Researcher: The binder covers a helical face of the target, rich in arginine and lysine, and a neighbouring loop with hydrophobic side chains. The target is a peptidase C-terminal archaeal/bacterial domain-containing protein from Verrucomicrobiota, or possibly one domain of it.

Its sequence is: MKPSARFLLLTTVLTLCGTNLNSSQIDISLESDPMAARVDARKIAVKFRDRGYRITPVANGDNLTSFTQFDLNLTKGTDCVIMVGIDSAMPDVDLYVKDDVGNMIRADTRTINRACVEFSASYNGDYTVVVKPTASDPVGHFAVLIGVQPSGYQ

The starting design, a 69-residue minibinder, is: MDKREFAEELLEAFEENVERFRERPEERVEFRDSHIYVEFEDGVFFFSDDEYVAYIDPDEGEFGLSRVD

Predicted starting complex, target first:
């Protein structure tokens, strides 16, 4: 059991201003690791947060399933970004956004790494997001963040 | 900022502000001469600026840090 002892020790180090304890914990693993995917998604989010987006986590998953799908309800004029971070085990991930009649609005099907799409809501209602990971061994993980901001005159 | 220097200052700031971060996730917090975003998801704190993303998992006693690029 890995534990509370490491957290307690980290807390003690903060109090004493010690720093050598955690050199092996400073770097995040890039292998098959759900946390690596959650971190990767936040690397994408940095520039969107600076542009005024409010960022919200919406899903975490893996490539044991063929795809993950969810709806977003948006107000017309809202700017939206969908960001998918991955761990090193994930070979590729495709990202699609569809409108309420099934028309493709945006896609990121590039054969590299993480995925990201931006769009503006053209109507009040639901938009369907589809995340389609590529299978792998060992299992790969992904994390999805969305960013929204009121459109208008930016 | 050097990775080690960032980690040391972040951990110090975390101890000083832990209740604030738990109560007000997704807040920009003053950090040296700049700001850092703080958010809380499923028991894990995430911290980010334009150079780094970090996390602290207090229940597991874990800390991690990675460059944005």
């Amino acid at each position: 059991m890995k534990p509370s002892a490491r957290f307690l020790l980290l807390t003690t180090v903060l109090t004493l201003c010690g720093t050598n304890l955690n050199s092996s914990q400073i770097d995040i693993s890039l292998e098959s690791d759900p946390m690596a995917a959650r971190v990767d998604a936040r690397k994408i989010a940095v520039k969107f947060r600076d542009r005024g987006y409010r960022i919200t986590p919406v899903a975490n998953g893996d490539n044991l399933t063929s795809f993950t799908q969810f709806d977003l309800n948006l107000t017309k004029g809202t700017d939206c970004v969908i960001m998918v971070g991955i761990d090193s085990a994930m070979p590729d991930v495709d990202l699609y956004v569809k409108d309420d009649v099934g028309n493709m609005i945006r896609a990121d099907t590039r054969t590299i790494n993480r995925a990201c799409v931006e769009f503006s809501a053209s109507y009040n209602g639901d938009y369907t997001v589809v995340v389609k990971p590529t299978a792998s061994d060992p299992v790969g993980h992904f994390a999805v963040l969305i960013g929204v901001q009121p459109s208008g005159y930016q | 900022m050097d990775k080690r220097e960032f980690a040391e200052e972040l951990l110090e700031a975390f101890e000083e502000n832990v209740e604030r971060f738990r109560e007000r996730p997704e807040e920009r917090v003053e950090f040296r001469d700049s700001h850092i975003y703080v958010e809380f998801e499923d028991g894990v704190f995430f911290f980010s600026d334009d150079e780094y993303v970090a996390y602290i998992d207090p229940d597991e006693g874990e800390f991690g840090l990675s460059r944005v690029d």

Modeller: The structures and binding effects here are all computed, so experiments might show something different. The starting binder lays its sheet across the target helix from M35 to R49, while its fifth strand hydrogen-bonds to the backbone of target I26 and I28. Each variant changes the running best, initially this design.

Researcher: With R28->W and L65->V, the binder holds the target about as well as before. True or false?

Modeller: False; it is predicted to bind better and becomes the running best. Neither residue at binder position 28 makes a steady contact here. In the fifth strand, V65 keeps the backbone bond to target I26 but loses leucine's packing there and the bond to target I28. These contacts don't explain the gain.

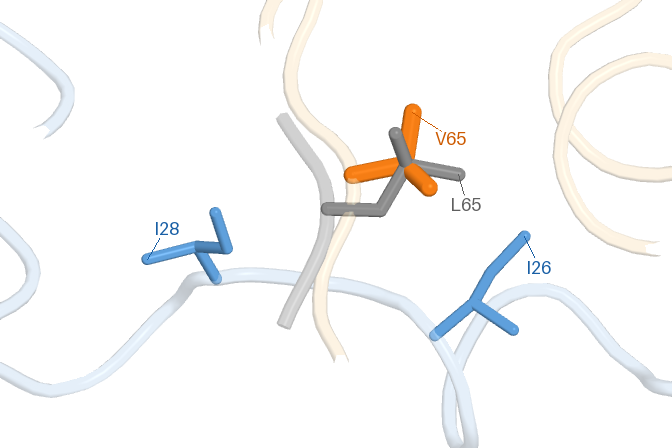
L65->V beside target I26 and I28, with the old side chain gray, the new one orange and target residues blue. In every panel, a dashed line is a polar contact in that particular model; only those that persist from model to model count as bonds in the text.

Researcher: Is binding lost with L11->P, E15->S and S66->A?

Modeller: Predicted binding declines. The binder's helix loses its contacts with target L14, and A66 gives up serine's hydrogen bond to target K43 and packing against target I28. The binder shifts. Proline may distort the helix, though its share cannot be separated.

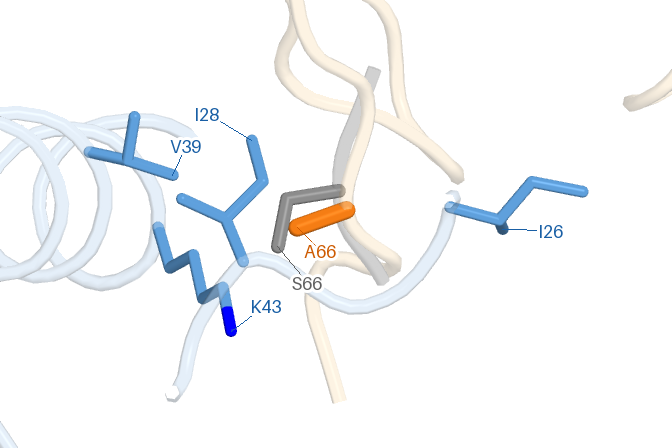
S66->A near target I28, V39 and K43.

Researcher: What is your verdict on V18->E, E62->R and F63->L: help, hindrance or neither?

Modeller: A predicted help, and all are carried forward. In the fifth strand, R62 gains a salt bridge to target D33, while L63 rests against target I26 as phenylalanine did. Binder E18 has no lasting contact, and binder V44 gains packing against target R38. The new charge pair is a plausible contributor.

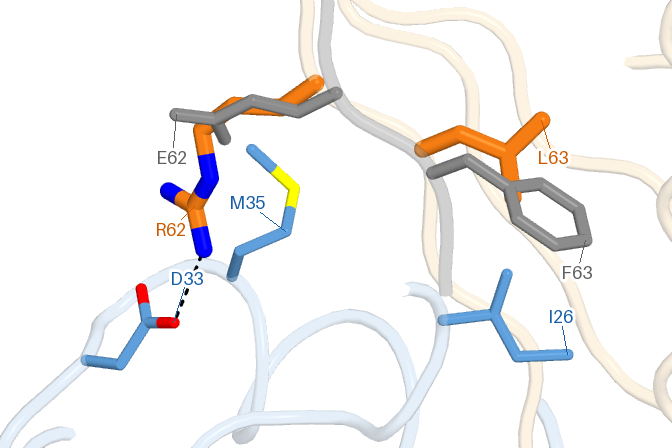
F63->L and E62->R with target I26, D33 and M35.

Researcher: Do E15->D, D59->M and G61->P strengthen the binder's hold?

Modeller: No, modelled binding stays roughly level, and the running best stands. D15 meets target L10 and P61 meets target V13 and T12, while M59 has no steady partner. Losses elsewhere, including binder E8's hydrogen bond to target L21, may offset that packing.

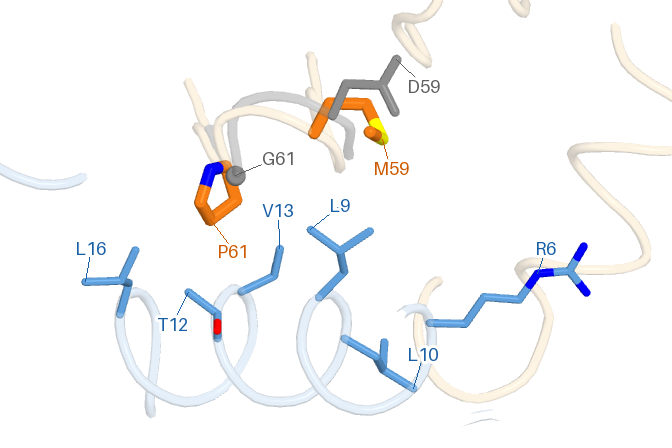
G61->P and D59->M near target R6, L10, T12 and V13.

Researcher: Should I expect Y37->N, D50->P and V53->R to leave binding intact?

Modeller: Expect it to get far worse, with no reliable bound arrangement predicted. In the fourth strand, binder V53 had nestled against target V39, R42 and K43, where arginine would add bulk and repelling charge. Losing binder Y37's ring against target R49 may also hurt, whatever relief comes from removing an acid near target D50.

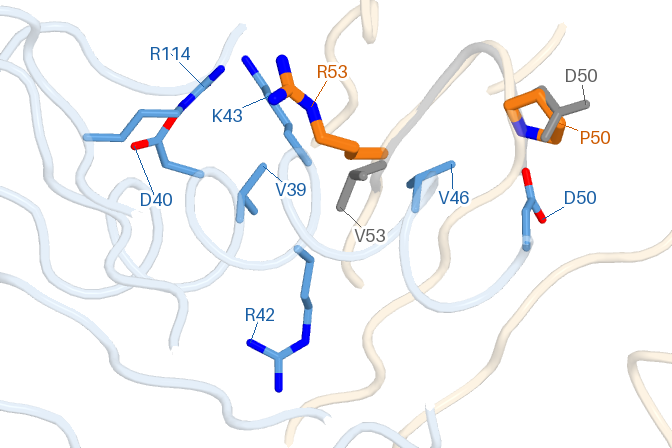
V53->R and D50->P laid onto the earlier pose, near target R42, K43 and D50.

Researcher: The variant with L11->T, F46->H and R67->P binds about as well as the running best. True or false?

Modeller: False; it is predicted to bind worse, in a shifted position. In the third strand, H46 hydrogen-bonds to target R38 and R42 but loses phenylalanine's packing against target M35 and R38. T11 loses target L14, and P67 loses the backbone bond to target K43. The new polar contacts apparently don't compensate.

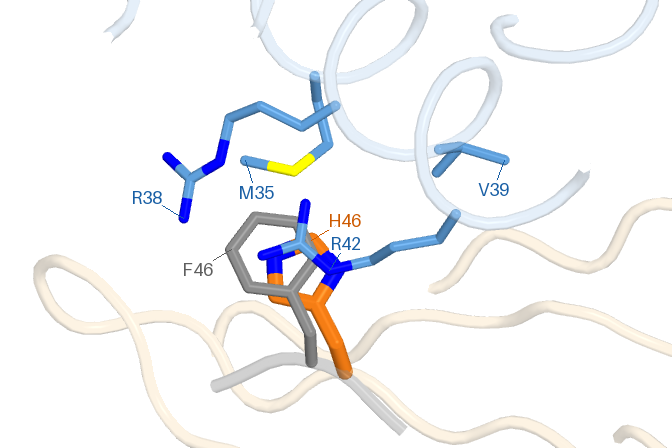
F46->H among target M35, R38, V39 and R42.

Researcher: Is binding lost with E18->D, Y37->W and V53->D?

Modeller: Yes, predicted binding falls sharply, and the binder cannot be placed with confidence. Aspartate might seem suited to target R42 and K43, but valine probably fits against their hydrocarbon stems, where burying a charge is costly. The larger ring by target R49 could also contribute.

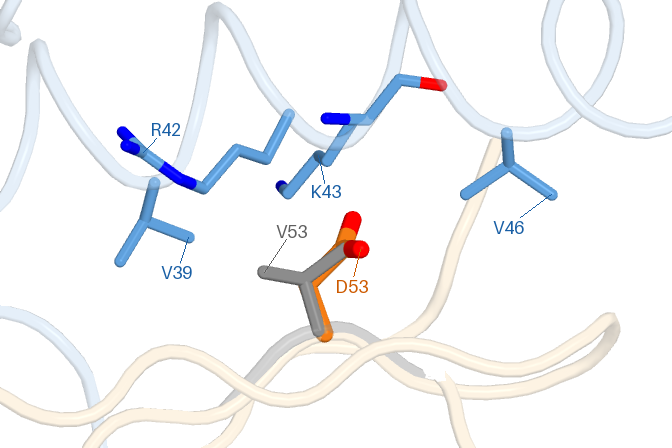
V53->D laid onto the earlier pose, beside target V39, R42 and K43.

Researcher: Are Y37->V, F46->D and D57->S a help, a hindrance or neither?

Modeller: A large predicted hindrance, leaving no dependable complex to inspect. Binder D57 only grazed target M35, so the likelier cause is losing the rings that lay against target R49 and against target M35, R38 and R42.

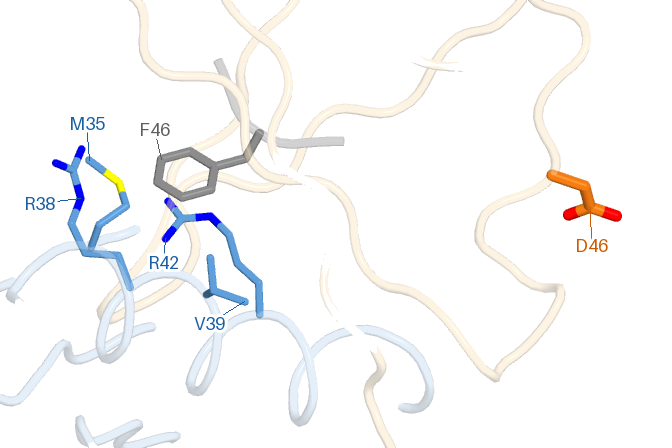
F46->D laid onto the earlier pose, among target M35, R38 and R42.

Researcher: Do L11->I, V53->Q and L63->I strengthen binding?

Modeller: No, it is predicted to be far weaker, with no convincing placement. Glutamine is neutral, so length or polarity may matter at binder position 53 even without charge. However, the isoleucines also reshape side chains that touched target L14 and I26.

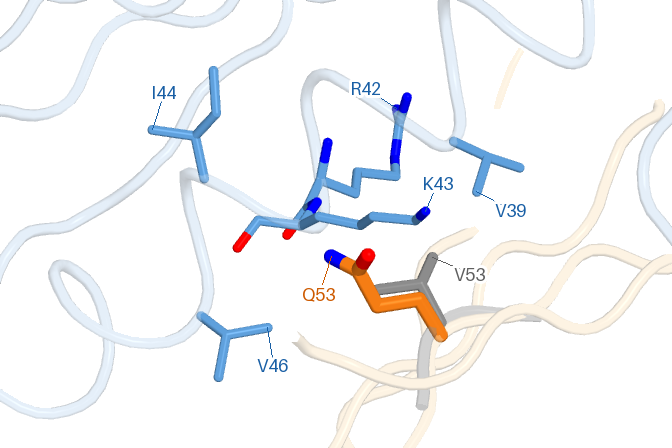
V53->Q laid onto the earlier pose, near target V39, R42 and K43.

Researcher: Would E18->F, V53->K and P58->W leave binding intact or change it?

Modeller: Change it, much for the worse in the prediction, which finds no trustworthy arrangement. Binder positions 18 and 58 had little or no target contact. I suspect the lysine, which puts a long, positive side chain beside target R42 and K43.

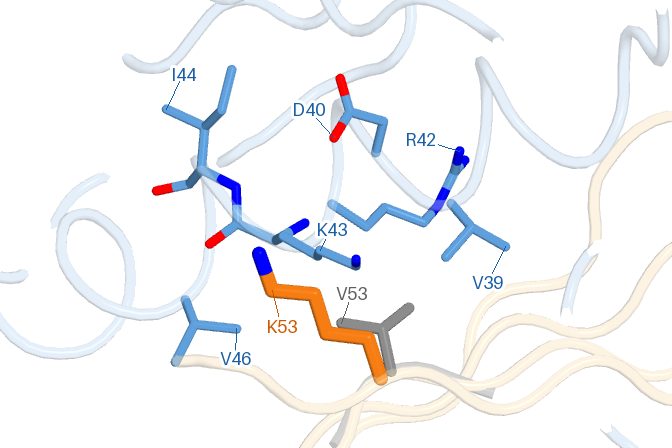
V53->K laid onto the earlier pose, beside target V39, R42 and K43.

Researcher: V65->W with R67->Q leaves binding about equal. True or false?

Modeller: False; modelled binding is far worse. W65 lies against target I26 but loses the backbone bond to it, and Q67 loses the backbone bond to target K43. The binder shifts, and its K3 loses a salt bridge to target D27. Tryptophan's bulk may push the strand out of alignment.

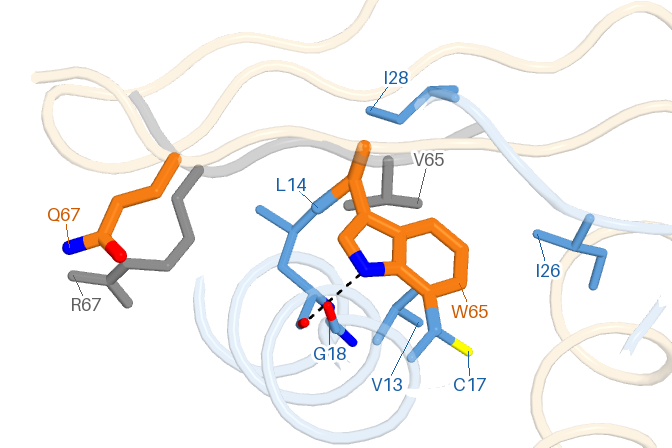
V65->W and R67->Q near target I26 and I28, with the old binder laid onto the new pose.

Researcher: Is binding lost with E41->Q and S66->M?

Modeller: Yes, it is predicted to drop steeply. In the second strand, Q41 still hydrogen-bonds to target R38 and R42 but cannot form glutamate's salt bridges. M66 trades a hydrogen bond to target K43 for packing against target I28 and V39, and binder R67's backbone bond goes too. Either change could be responsible, although binder D42 picks up a bridge to target R38.

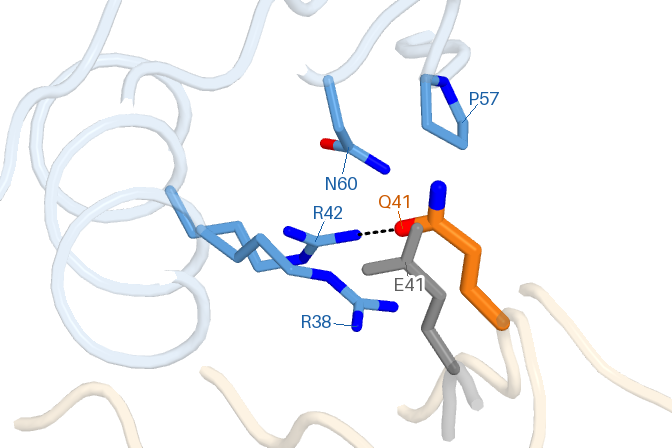
E41->Q with target R38, R42, P57 and N60.

Researcher: What is your verdict on R4->K and E8->I?

Modeller: Neither help nor hindrance in the prediction, so they aren't kept. In the binder's helix, K4 preserves arginine's hydrogen bond and packing with target L21, while I8 loses glutamate's contacts with target N20 and L21. Those glutamate contacts appear dispensable.

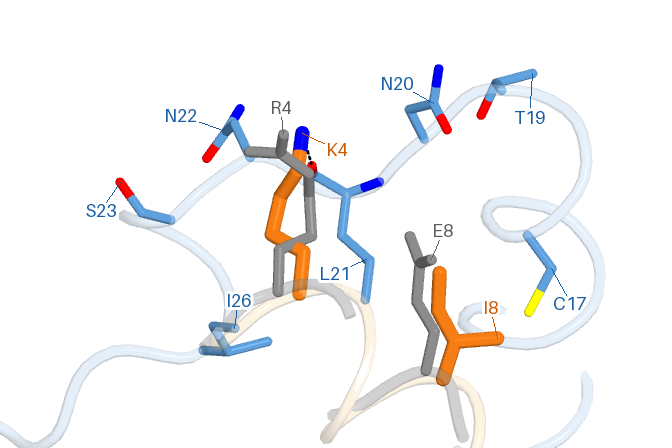
R4->K and E8->I near target N20 and L21.

Researcher: Do A13->F, E41->D and Y55->F strengthen the hold?

Modeller: Yes, predicted binding strengthens, making this the running best. D41 keeps the salt bridges to target R38 and R42 with a shorter side chain, though a hydrogen bond to target N60 goes. In the fourth strand, F55 retains contact with target I28 and M35 and adds target V39; shedding the hydroxyl may suit that greasy patch. Binder F13 has no steady contact, and no change can be credited alone.

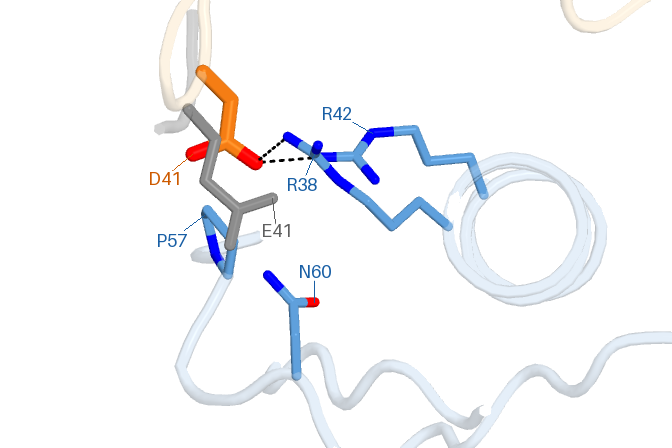
E41->D with target R38, R42, P57 and N60.

Researcher: Should I expect V53->E and R67->K to preserve binding or change it?

Modeller: Expect a large change for the worse, with no credible complex predicted. Binder R67 held target K43 through its backbone, which lysine could also do. That points toward glutamate being a poor fit in valine's niche.

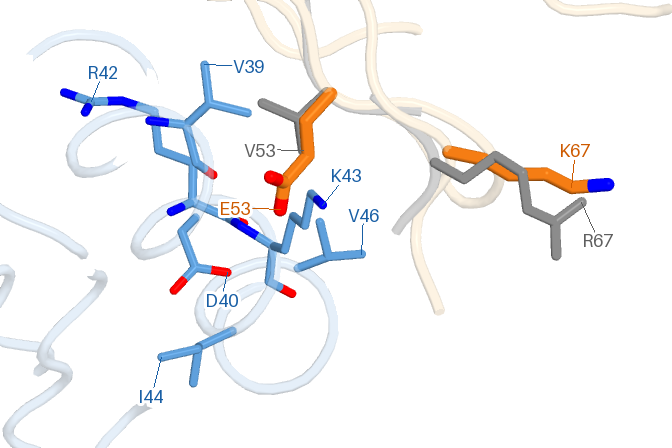
V53->E and R67->K laid onto the earlier pose, near target V39, R42 and K43.

Researcher: The variant with E12->Y, F55->V and E60->V roughly matches the running best. True or false?

Modeller: False; its computed binding is far worse. V55 still touches target M35 and V39 but no longer reaches target I28. The binder moves, and its L63 leaves target I26. Binder positions 12 and 60 have no lasting contact either way, so the missing ring is the likeliest cause.

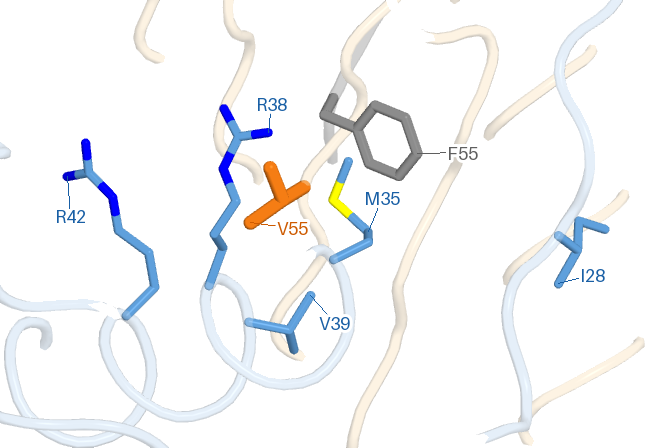
F55->V against target I28, M35 and V39.

Researcher: Is binding lost with E9->I, L11->R and V44->L?

Modeller: It is predicted to decline. In the binder's helix, I9 has no steady partner and R11 only brushes target N22. L44 adds target R38 to valine's contact with target M35, but the binder shifts: its F46 leaves target M35, and its A7 and L63 leave target I26. The larger leucine may crowd the sheet's fit.

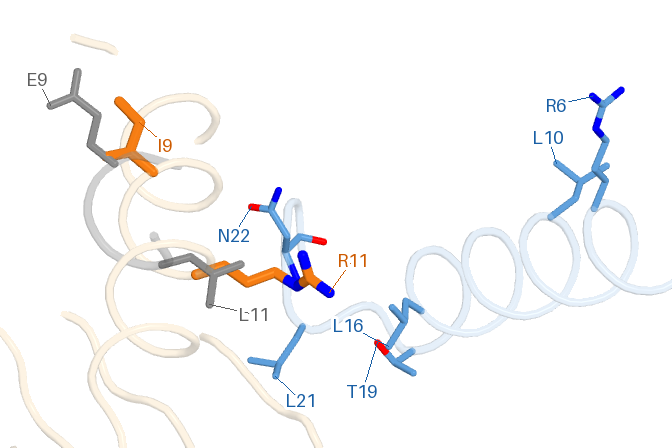
L11->R and E9->I near target L10, L21 and N22.

Researcher: Are Y37->F, D49->F and R67->I a help or a hindrance?

Modeller: Neither, really, by prediction, so the running best stays. F37 still lies against target R49, and I67 keeps the backbone bond to target K43, suggesting that neither the hydroxyl nor the arginine side chain is essential. Binder F49 loses a glancing contact with target V46, while binder D69 gains salt bridges to target K43 and R114.

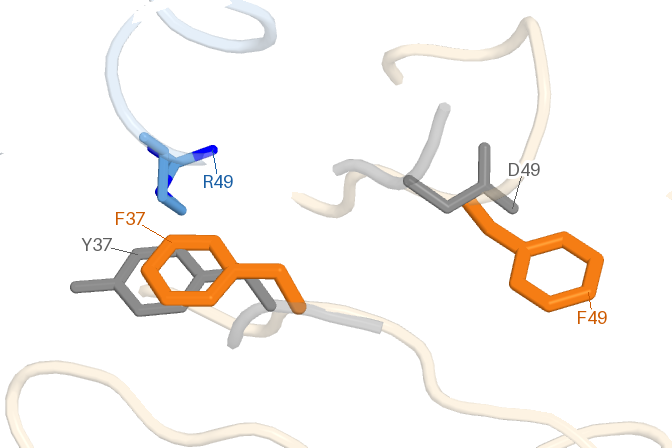
Y37->F and D49->F near target R49.

Researcher: Do D41->E, S48->E and L63->Y strengthen binding?

Modeller: No, modelled binding weakens. E41 keeps aspartate's contacts, E48 forms salt bridges to target R42 and R49 where serine hardly reached, and Y63 touches target Q25 as well as I26. The binder shifts, but these added contacts don't explain the decline.

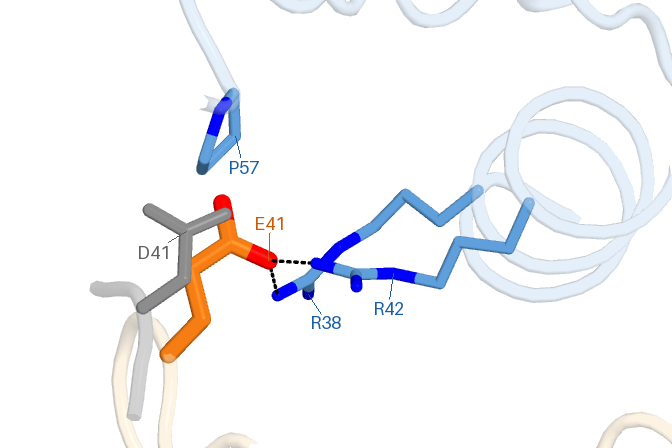
D41->E with target R38, R42 and P57.

Researcher: Which design is best overall?

Modeller: The one combining R28->W, L65->V, V18->E, E62->R, F63->L, A13->F, E41->D and Y55->F. It is predicted to bind far better than the start, with a confidently modelled interface in which binder W28 now rests against target R49.

Its sequence is: MDKREFAEELLEFFEENEERFRERPEEWVEFRDSHIYVEFDDGVFFFSDDEYVAFIDPDEGRLGVSRVD

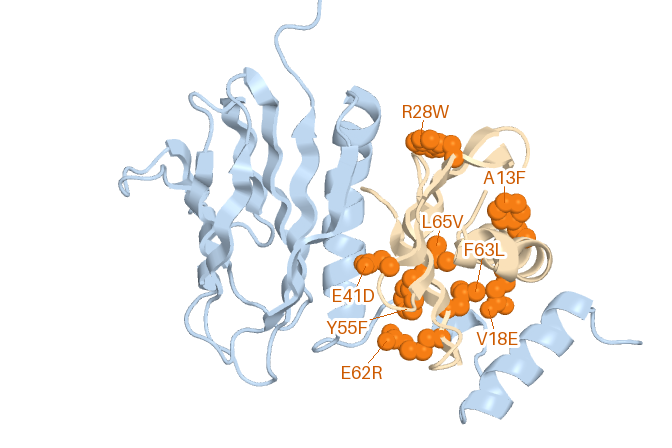
The final complex, with the target pale blue, the binder pale orange and side chains that differ from the start as orange spheres.

Researcher: What does this target want from a binder?

Modeller: The changes came in groups, so individual preferences are inferences. The predictions favor a hydrophobic centre on the binder's sheet: compact V53 against target V39, R42 and K43, with the rings of binder F46 and F55 around target M35. Beside it, they favor an acid at binder position 41 for target R38 and R42, aspartate in the best design, and arginine at 62 for target D33. They also favor a ring at binder position 37 against target R49, leucine at 63 against target I26, and a fifth strand that keeps its hydrogen bonds to target I26 and K43.

On the binder, they argue against charged or longer polar residues at 53, polar replacements at 46, a small side chain at 55, great bulk at 65 and losing serine at 66. Extra contacts are not favored when they come with a shift in the binder's seating.